# Designing an antibody Fv against an Actinomycetota toxin

The target is a toxin from Actinomycetota, possibly a single domain of it: MEILRSAFRHGVADEDIHHALRGALAVDEVGEDPLRYLVLGPDRAGNLLELVVLDRPQGPAVIHAMGMRPKYRSLLPKGW

The starting Fv, numbered sequentially along its heavy (H:) and light (L:) chains, is: VH: EVQLVESGGGLVQPGGSLRLSCAASGYTNNYYLMNWVRQAPGKGLEWMGWIRTRTGNTIYADSVKGRFTFSLDTSKSTAYLQMNSLRAEDTAVYYCARQDVVIRDTYWGQGTLVTVSS VL: DIQMTQSPSSLSASVGDRVTITCKASQNVYSNLAWYQQKPGKAPKALIYSASYLSSGVPYRFSGSGSGTDFTLTISSLQPEDFATYYCQQIYSDPWTFGQGTKVEIK

Predicted structure:
């Protein structure tokens, strides 16, 4: 998994991006050409992040990471 | 926790058919590839192909193309491997392996043994 | 097809040793490489994804490195429970080929 420079614009640490990816609670397809995924998952402190992952031929890349906006709460599994 | 349980293995004669199941349990989404991998006794791992759960698209290794078919029943969270025209060289433990499309990490089932023998 | 060649095919080492296993791809696979551990009579278990990231629950003594064609799995201090066969797999280009495996035996 590559994490592009753009993913760090909102100050989310590398380790928190990886934590959220490993513990992903929701994944949704949000774009095509190339495929894009919205990923919701917790950072190391348990705070929810929203990530955007690009499905490139050479492998997936995180292009965006920030604190999860409330509008995505409906995508989470029950109990979150 | 996601769990994968293969079933349907057993003894079958050459030329016969068998259907394997791979049942997923726990919380899952439909954004993964279900891989089938086999291991002949005392041998290494052989990738057989995958089915993309969101679309049903499949890729088969040449060794099984035309004889084996992957399918899904998403209402049961189950993938199937239909094996036809079985040969002695198809004797192996058959694994399903769930690969997340985002991080590309893999979760393996415990395997089911298929023996093709007269 | 992309061929994956592991070295060595087998090794013996003592508890506490640093163990290094290599995997070479016949073509550039970028970081699309996984490492698996398989103990006798058991299913494979994921160790490393995307060349260098630990799968969930994997002890920190395991690490992966490399990109392109040359990849390394390292066990920093071998434990008795690390007796197993290790496989690399490229997941870049169909067919997603495995290496032939490396058997690690405890002296």
């Amino acid at each position: 998994m590559e994490i592009l420079r753009s993913a760090f614009r909102h100050g989310v640490a590398d380790e928190d991006i990886h934590h959220a990816l490993r513990g992903a609670l929701a994944v949704d397809e949000v774009g095509e050409d190339p495929l894009r995924y919205l990923v919701l998952g917790p950072d190391r402190a348990g705070n929810l992040l929203e990530l955007v992952v690009l499905d490139r031929p050479q492998g997936p890349a995180v292009i965006h990471a920030m604190g999860m906006r409330p509008k995505y709460r409906s995508l989470l599994p029950k109990g979150w | 926790e996601v769990q994968l349980v293969e079933s349907g293995g057993g003894l079958v004669q050459p030329g016969g058919s068998l259907r394997l199941s791979c049942a997923a349990s726990g919380y899952t989404n439909n954004y993964y590839l279900m891989n089938w991998v086999r291991q002949a006794p005392g041998k290494g791992l052989e990738w057989m192909g995958w089915i993309r759960t969101r679309t049903g698209n499949t890729i088969y290794a040449d060794s099984v193309k035309g004889r084996f078919t992957f399918s899904l029943d998403t209402s049961k969270s189950t993938a199937y491997l239909q094996m036809n025209s079985l040969r002695a060289e198809d004797t192996a433990v058959y694994y399903c392996a769930r690969q997340d499309v985002v991080i590309r990490d893999t979760y393996w089932g415990q395997g089911t043994l298929v023996t093709v023998s007269s | 097809d992309i061929q994956m060649t592991q070295s060595p095919s087998s090794l013996s080492a003592s508890v506490g040793d640093r163990v290094t296993i290599t995997c070479k791809a016949s073509q550039n696979v970028y970081s699309n490489l996984a490492w698996y551990q398989q103990k006798p009579g058991k299913a494979p278990k994921a160790l490393i994804y995307s060349a260098s990231y630990l799968s969930s629950g994997v002890p920190y003594r395991f690490s992966g490195s490399g990109s392109g064609t040359d990849f390394t799995l390292t066990i920093s201090s071998l434990q008795p429970e690390d007796f197993a066969t290790y496989y690399c797999q490229q997941i870049y280009s169909d067919p997603w080929t495995f290496g032939q495996g490396t058997k690690v035996e405890i002296k």

All structures and effects on binding described here are computed predictions, not measurements.

## The first heavy loop and the light-chain rim

What does H:M34S do to the starting design?

Predicted affinity rises. Neither methionine nor serine at this CDR-H1 position keeps a steady contact with the toxin, so the contacts do not explain the gain. A smaller side chain may let the neighbouring loops settle differently. H:S34 is carried forward.

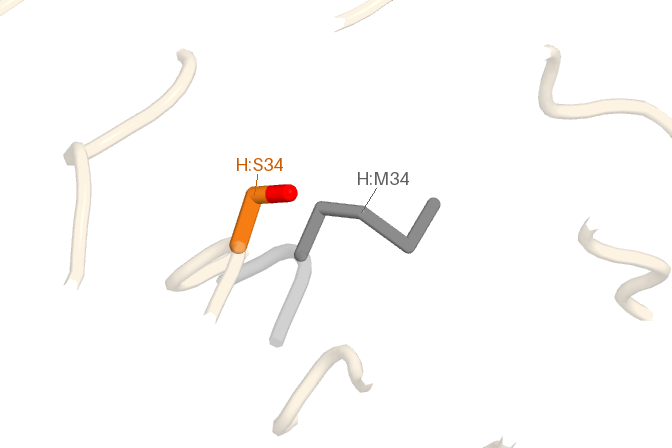
H:M34S, with no target residue near enough to draw; close-ups show the old side chain in gray, the new one in orange and target residues in blue. Each close-up shows one of several predicted models, with close polar atoms joined by dashes; the discussion ignores those that don't recur across predictions.

How does the design respond to H:T28I + L:Y53L?

It is more likely to bind, by the model. In CDR-H1, threonine only grazes the target's L25, whereas the larger, nonpolar isoleucine rests against it. In CDR-L2, leucine gives up the tyrosine's hydrogen bond to the target's H18 but still lies against that helix residue. L:Y49 also comes into contact with the target's R22.

A better nonpolar fit is a plausible reason, though this variant cannot divide the credit between the changes. Both join the best design so far.

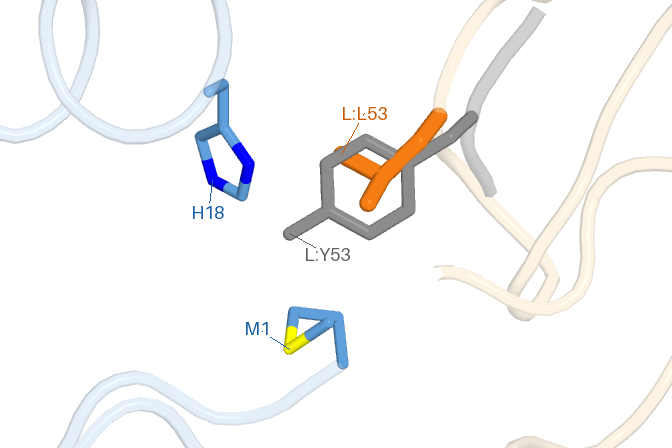
L:Y53L beside the target's M1 and H18.

What happens with L:N32G + L:Y92S?

Predicted affinity falls sharply. L:N32, in CDR-L1, hydrogen-bonds to the backbone of the target's Q58, and glycine has no side chain to do so. L:Y92, in CDR-L3, only brushes the target's P57 and Q58, and serine makes no steady contact.

H:N29 gains a contact with the target's V27, but H:I103 and L:S50 lose their hold on its M1, and L:L53 leaves its H18. This suggests that the asparagine helps seat the light chain, although its change is not tested alone. The pair is dropped.

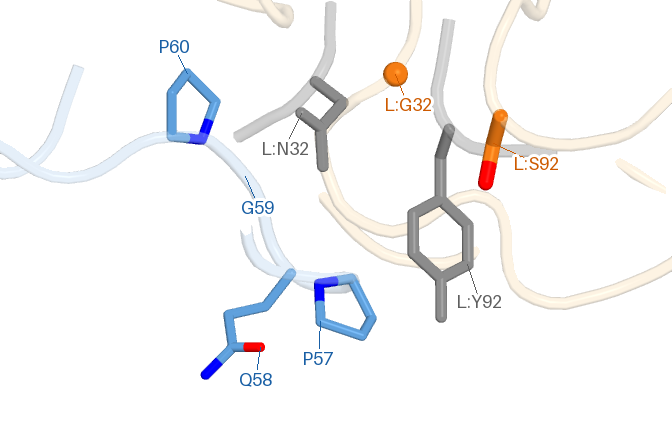
L:N32G + L:Y92S near the target's P57, Q58, G59 and P60.

## Charged and aromatic contacts with the target's strands

Where does H:N29I + H:R104V take the design?

It becomes much less likely to bind, and the model cannot place it on the toxin with confidence. In the best design so far, H:N29 in CDR-H1 merely skims the target's V27, while H:R104 in CDR-H3 forms a salt bridge with its D55. Valine is short and uncharged and cannot replace that bridge. This is the more obvious suspect, but H:N29I may contribute too. Neither change stays.

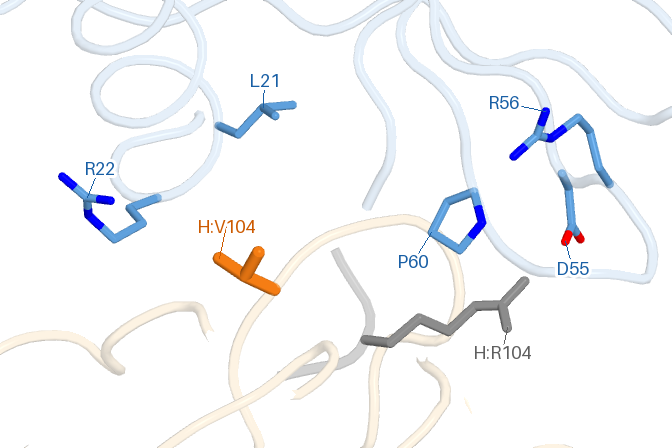
H:R104V, with the variant laid onto the earlier design's pose, near the target's L21, R22, D55, R56 and P60.

What comes of H:R52N + L:L53D?

Predicted affinity drops steeply. H:R52, in CDR-H2, has only a glancing contact with the target's Y37, and asparagine has no steady one. The aspartate at L:53 leaves the target's H18 and hydrogen-bonds to the M1 backbone instead.

H:Y31 gains a hydrogen bond to the target's E29 but loses the one to its backbone. The salt bridge from H:R54 to E29 also goes, as does the contact of L:Y49 with R22. Both changes make the Fv more negative, which may suit this acidic patch of toxin poorly. The variant is set aside.

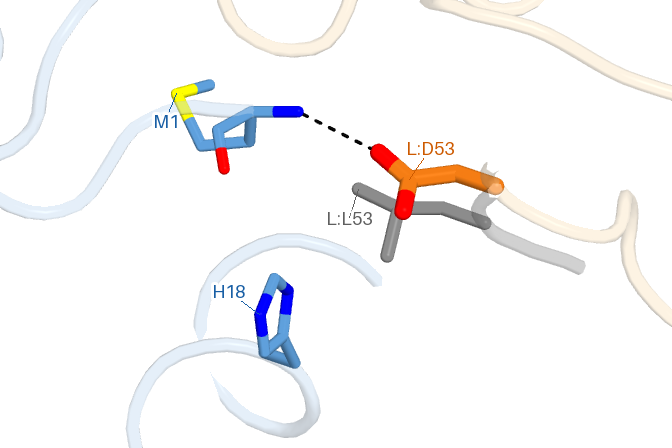
L:L53D beside the target's M1 and H18.

What is the effect of H:Y31A?

Predicted affinity falls. This CDR-H1 tyrosine lies across the target's V27, D28, E29 and Y37, hydrogen-bonding to D28 and to the E29 backbone. Alanine reaches only V27.

New salt bridges form, from H:R52 to the target's E29 and from H:R54 to its D28, but they do not make up the difference. The site appears to favor a broad ring that can both cover the strand surface and take part in polar contacts. The tyrosine stays.

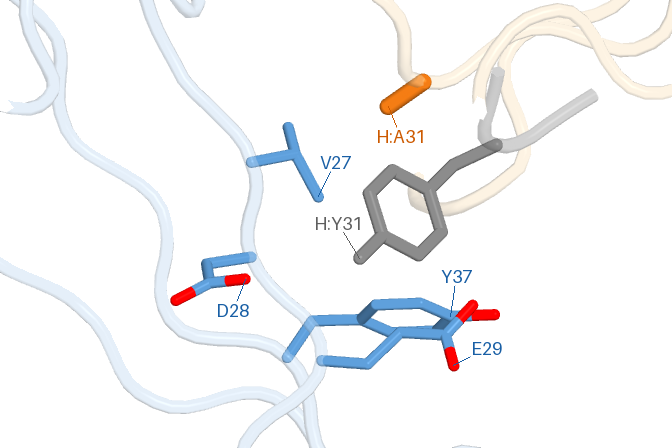
H:Y31A against the target's V27, D28, E29 and Y37.

How does H:I28T + H:Y31N fare?

This variant is far less likely to bind, by the model. Restoring threonine at H:28 leaves only faint contacts with the target's L25 and P77. Asparagine at H:31 can form hydrogen bonds in principle, yet here it just meets the target's V27, as alanine does. H:R54 shifts its salt bridge from E29 to D28.

Polarity alone seems a poor substitute for the ring. The fall is larger than with H:Y31A, but either the asparagine or the loss of isoleucine could account for that. Both changes are discarded.

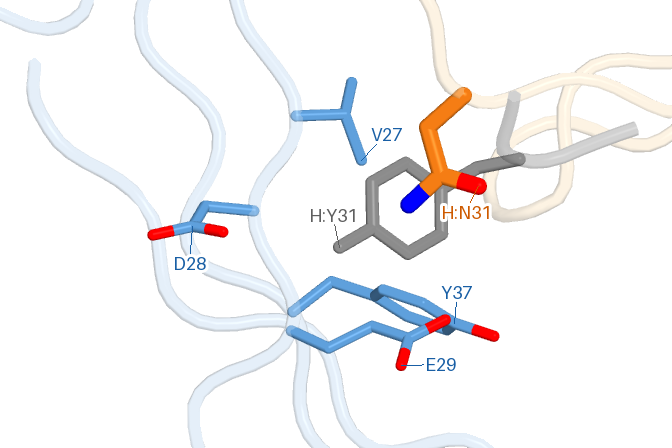
H:Y31N against the target's V27, D28, E29 and Y37.

## The second light loop and the target's N-terminus

What follows from L:Y49S + L:S50N?

By the model, binding becomes less likely. The framework residue L:Y49 leans on the target's R22, and serine makes no lasting contact there. L:S50, in CDR-L2, touches the target's M1 and hydrogen-bonds to its backbone, while asparagine meets P60 instead.

L:N32 gains a hydrogen bond to the target's P57 backbone, but L:L53 loses H18. The light chain seems to trade its hold on the N-terminus and helix for less useful contacts. The best design so far is unchanged.

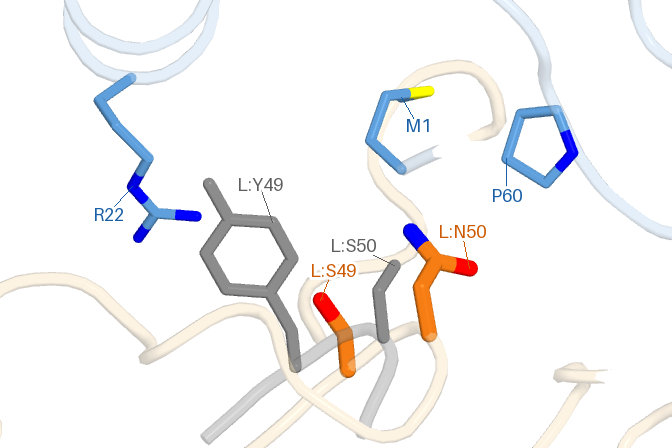
L:Y49S + L:S50N near the target's M1, R22 and P60.

## The heavy loops around the target's Y37

What does the model make of H:V102Q?

Predicted affinity falls a long way, and no reliable bound arrangement emerges. H:V102, in CDR-H3, nestles among the target's V27, Y37, V39 and V53, a largely nonpolar patch on the strands. Glutamine is longer and ends in a polar amide, which would probably be crowded there and short of hydrogen-bond partners. Valine is retained.

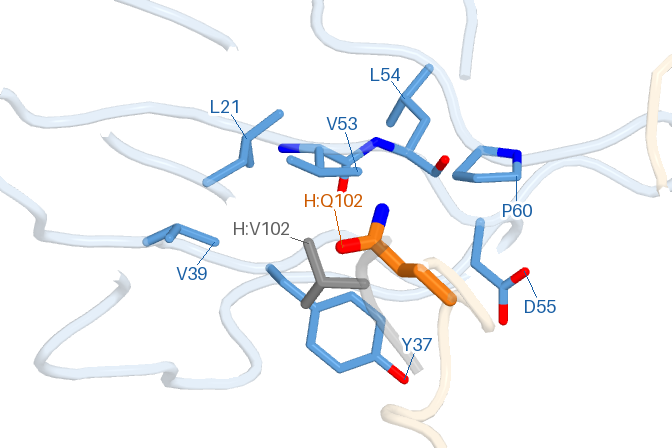
H:V102Q, with the variant laid onto the earlier design's pose, near the target's L21, Y37, V39, V53 and D55.

And what about H:V102A?

Again, predicted affinity falls sharply. Alanine keeps the contact with the target's Y37 but does not reach V27, V39 or V53. Next door, H:I103 loses the target's M1 and L21.

Taken with the glutamine variant, this suggests that the position needs both nonpolar character and enough bulk to fill the patch. Valine offers both and remains in place.

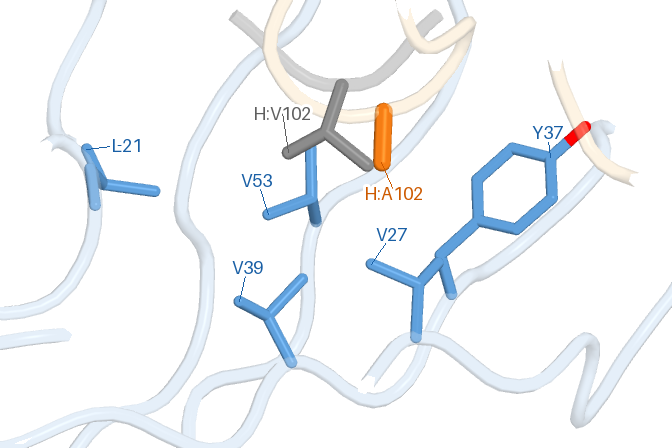
H:V102A among the target's L21, V27, Y37, V39 and V53.

How does H:R52V turn out?

The Fv is much less likely to bind, with the model unable to settle on a complex. The arginine's light touch on the target's Y37 hardly explains so large an effect. It may support the shape of the heavy loops or supply positive charge near the target's D28 and E29. Either idea also fits the variant containing H:R52N. Arginine stays.

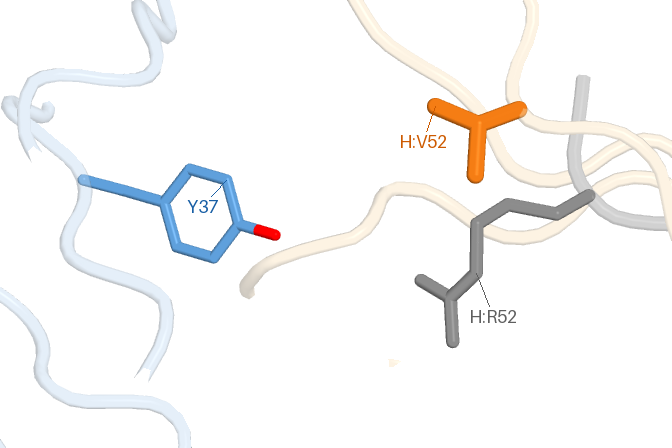
H:R52V beside the target's Y37.

What happens when the change is H:V101E?

Predicted affinity plunges, and the position of the Fv becomes uncertain. H:V101, in CDR-H3, sits against the ring of the target's Y37. Glutamate would replace that nonpolar contact with a charge that is costly to shield from water, on a face that already carries acidic residues. The change is not kept.

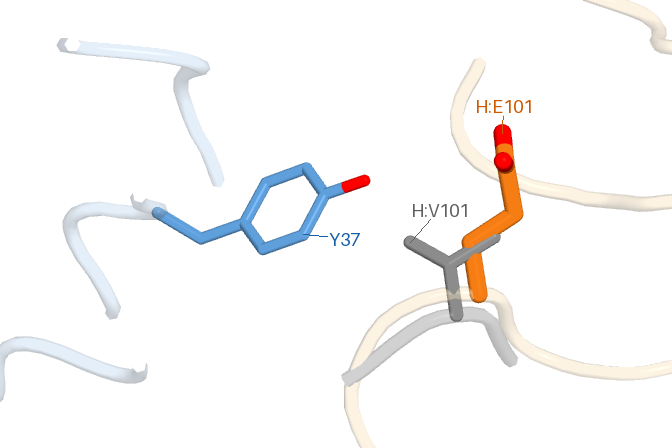
H:V101E beside the target's Y37.

## The target's D55–P60 turn and the surrounding rim

What is the result of H:R104K + L:Y92S?

Predicted affinity rises strongly. Lysine preserves the salt bridge with the target's D55 and also lies against P60, suggesting that its slimmer chain suits this turn. Serine at L:92 retains only a faint contact with the target's P57. L:N32 moves its hydrogen bond from the Q58 backbone to that of P57, and L:Y49 lets go of R22, a contact that therefore looks dispensable.

Neither change is tested alone, so the gain belongs to the pair. It does show that L:Y92S can be accommodated, which casts more suspicion on L:N32G in the earlier pairing. This variant becomes the best design so far.

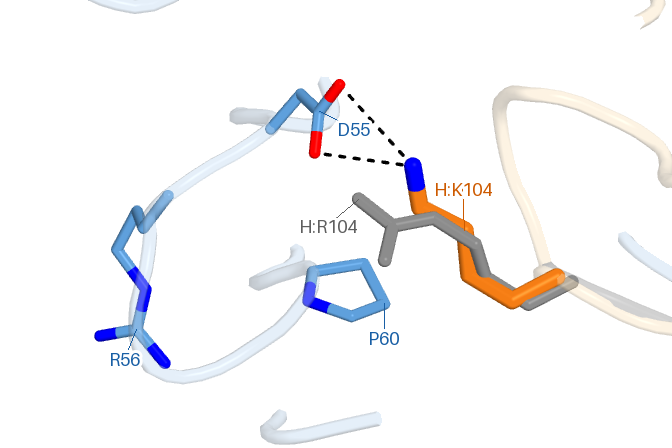
H:R104K beside the target's D55, R56 and P60.

How does the design take L:S31R + L:S50K?

The model finds it far less likely to bind. L:S31, in CDR-L1, grazes the target's Q58, while arginine finds no steady partner. Lysine at L:50 loses the serine's hydrogen bond to the target's M1 backbone and only skims Q58, G59 and P60.

New contacts appear from H:R52, H:R54 and L:Y30 to the target's Y37, D28 and P57, respectively. However, H:Y31 loses its bond to the E29 backbone, H:I103 leaves M1 and L:L53 leaves H18. The long, charged side chains may force the Fv to shift. Both serines stay.

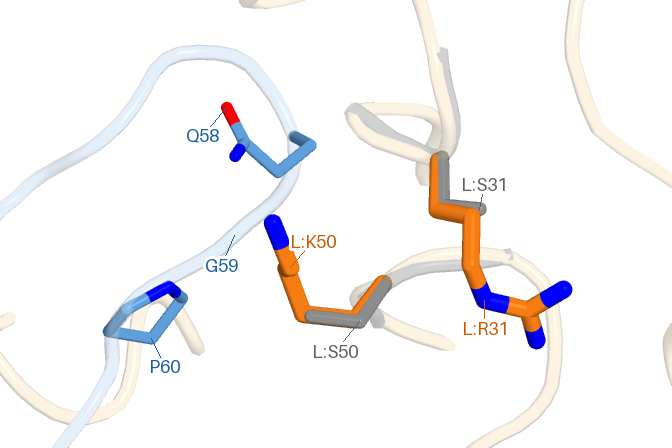
L:S31R + L:S50K, with the old binder laid onto the new pose, near the target's Q58, G59 and P60.

What does H:N29Y + H:Y31G bring?

It brings a large fall in predicted affinity. The new tyrosine at H:29 makes firmer contact with the target's V27 than asparagine does, but glycine at H:31 gives up the whole spread across V27, D28, E29 and Y37.

H:Y27, H:R54 and L:Y30 pick up contacts, while those with the target's M1 and H18 disappear. As with the other variants at H:31, the likely lesson is that the ring matters at this exact spot, and a tyrosine nearby does not rescue the design. The pair is left out.

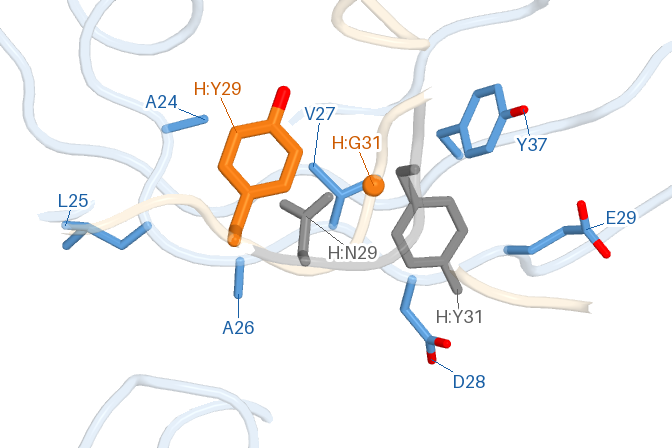
H:N29Y + H:Y31G along the target's A24 to E29, with Y37 nearby.

What does the reversion L:L53Y do?

Predicted affinity falls. Leucine rests against the target's H18, whereas the restored tyrosine hydrogen-bonds to the M1 backbone, and L:S50 loses its own bond there. H:Y31 gains a hydrogen bond to the target's D28, without offsetting the loss.

This single change shows that the model prefers leucine in this setting, perhaps because it covers H18 without competing with L:S50. Leucine is kept.

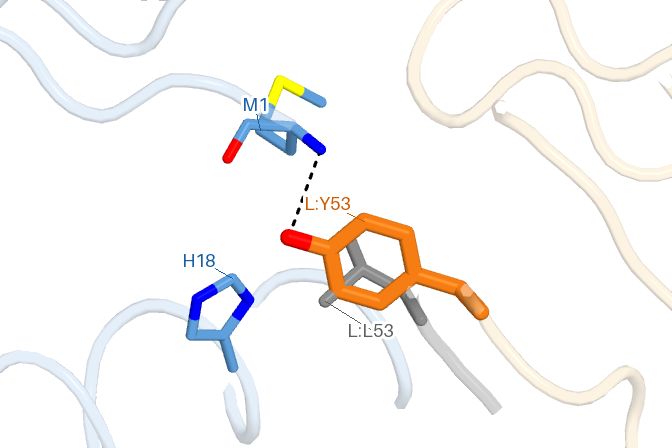
L:L53Y beside the target's M1 and H18.

## The resulting interface

The best design overall carries H:T28I + H:M34S + H:R104K + L:Y53L + L:Y92S. By the model, it is far more likely to bind than the starting Fv, and its interface is predicted with confidence.

Its sequence is: VH: EVQLVESGGGLVQPGGSLRLSCAASGYINNYYLSNWVRQAPGKGLEWMGWIRTRTGNTIYADSVKGRFTFSLDTSKSTAYLQMNSLRAEDTAVYYCARQDVVIKDTYWGQGTLVTVSS VL: DIQMTQSPSSLSASVGDRVTITCKASQNVYSNLAWYQQKPGKAPKALIYSASLLSSGVPYRFSGSGSGTDFTLTISSLQPEDFATYYCQQISSDPWTFGQGTKVEIK

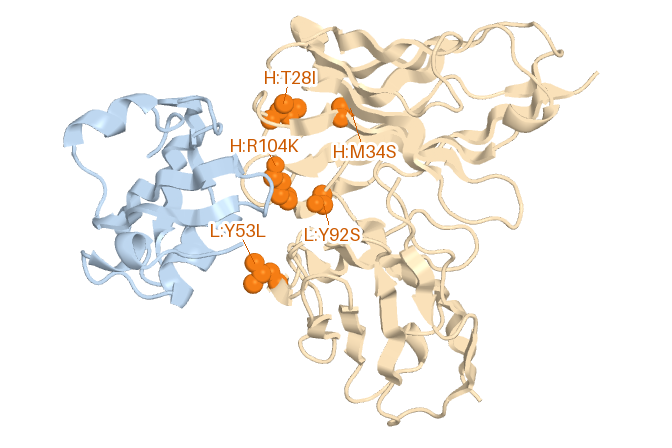
The final complex, with the target in pale blue, the binder in pale orange and side chains that differ from the start as orange spheres.

What does this target want from a binder?

The predictions favor a nonpolar CDR-H3 core, with H:V101 on the target's Y37, H:V102 filling the patch of V27, Y37, V39 and V53, and H:I103 against M1 and L21. Beside it, they favor tyrosine at H:31 across the V27–E29 strand and positive side chains facing the acids: H:R54 at E29 and H:K104 at D55. H:R52 is worth keeping despite its slight direct contact.

On the light chain, the model favors small polar residues that can reach the target's backbone, with L:N32 at P57 and L:S50 at M1, along with leucine at L:53 against H18.

The predictions argue against polar or undersized residues at H:102, negative charge at H:101, and removing the ring at H:31 or the arginine at H:52. Less directly, since these changes come in pairs, they also discourage losing the charge at H:104, glycine at L:32 and larger side chains at L:50.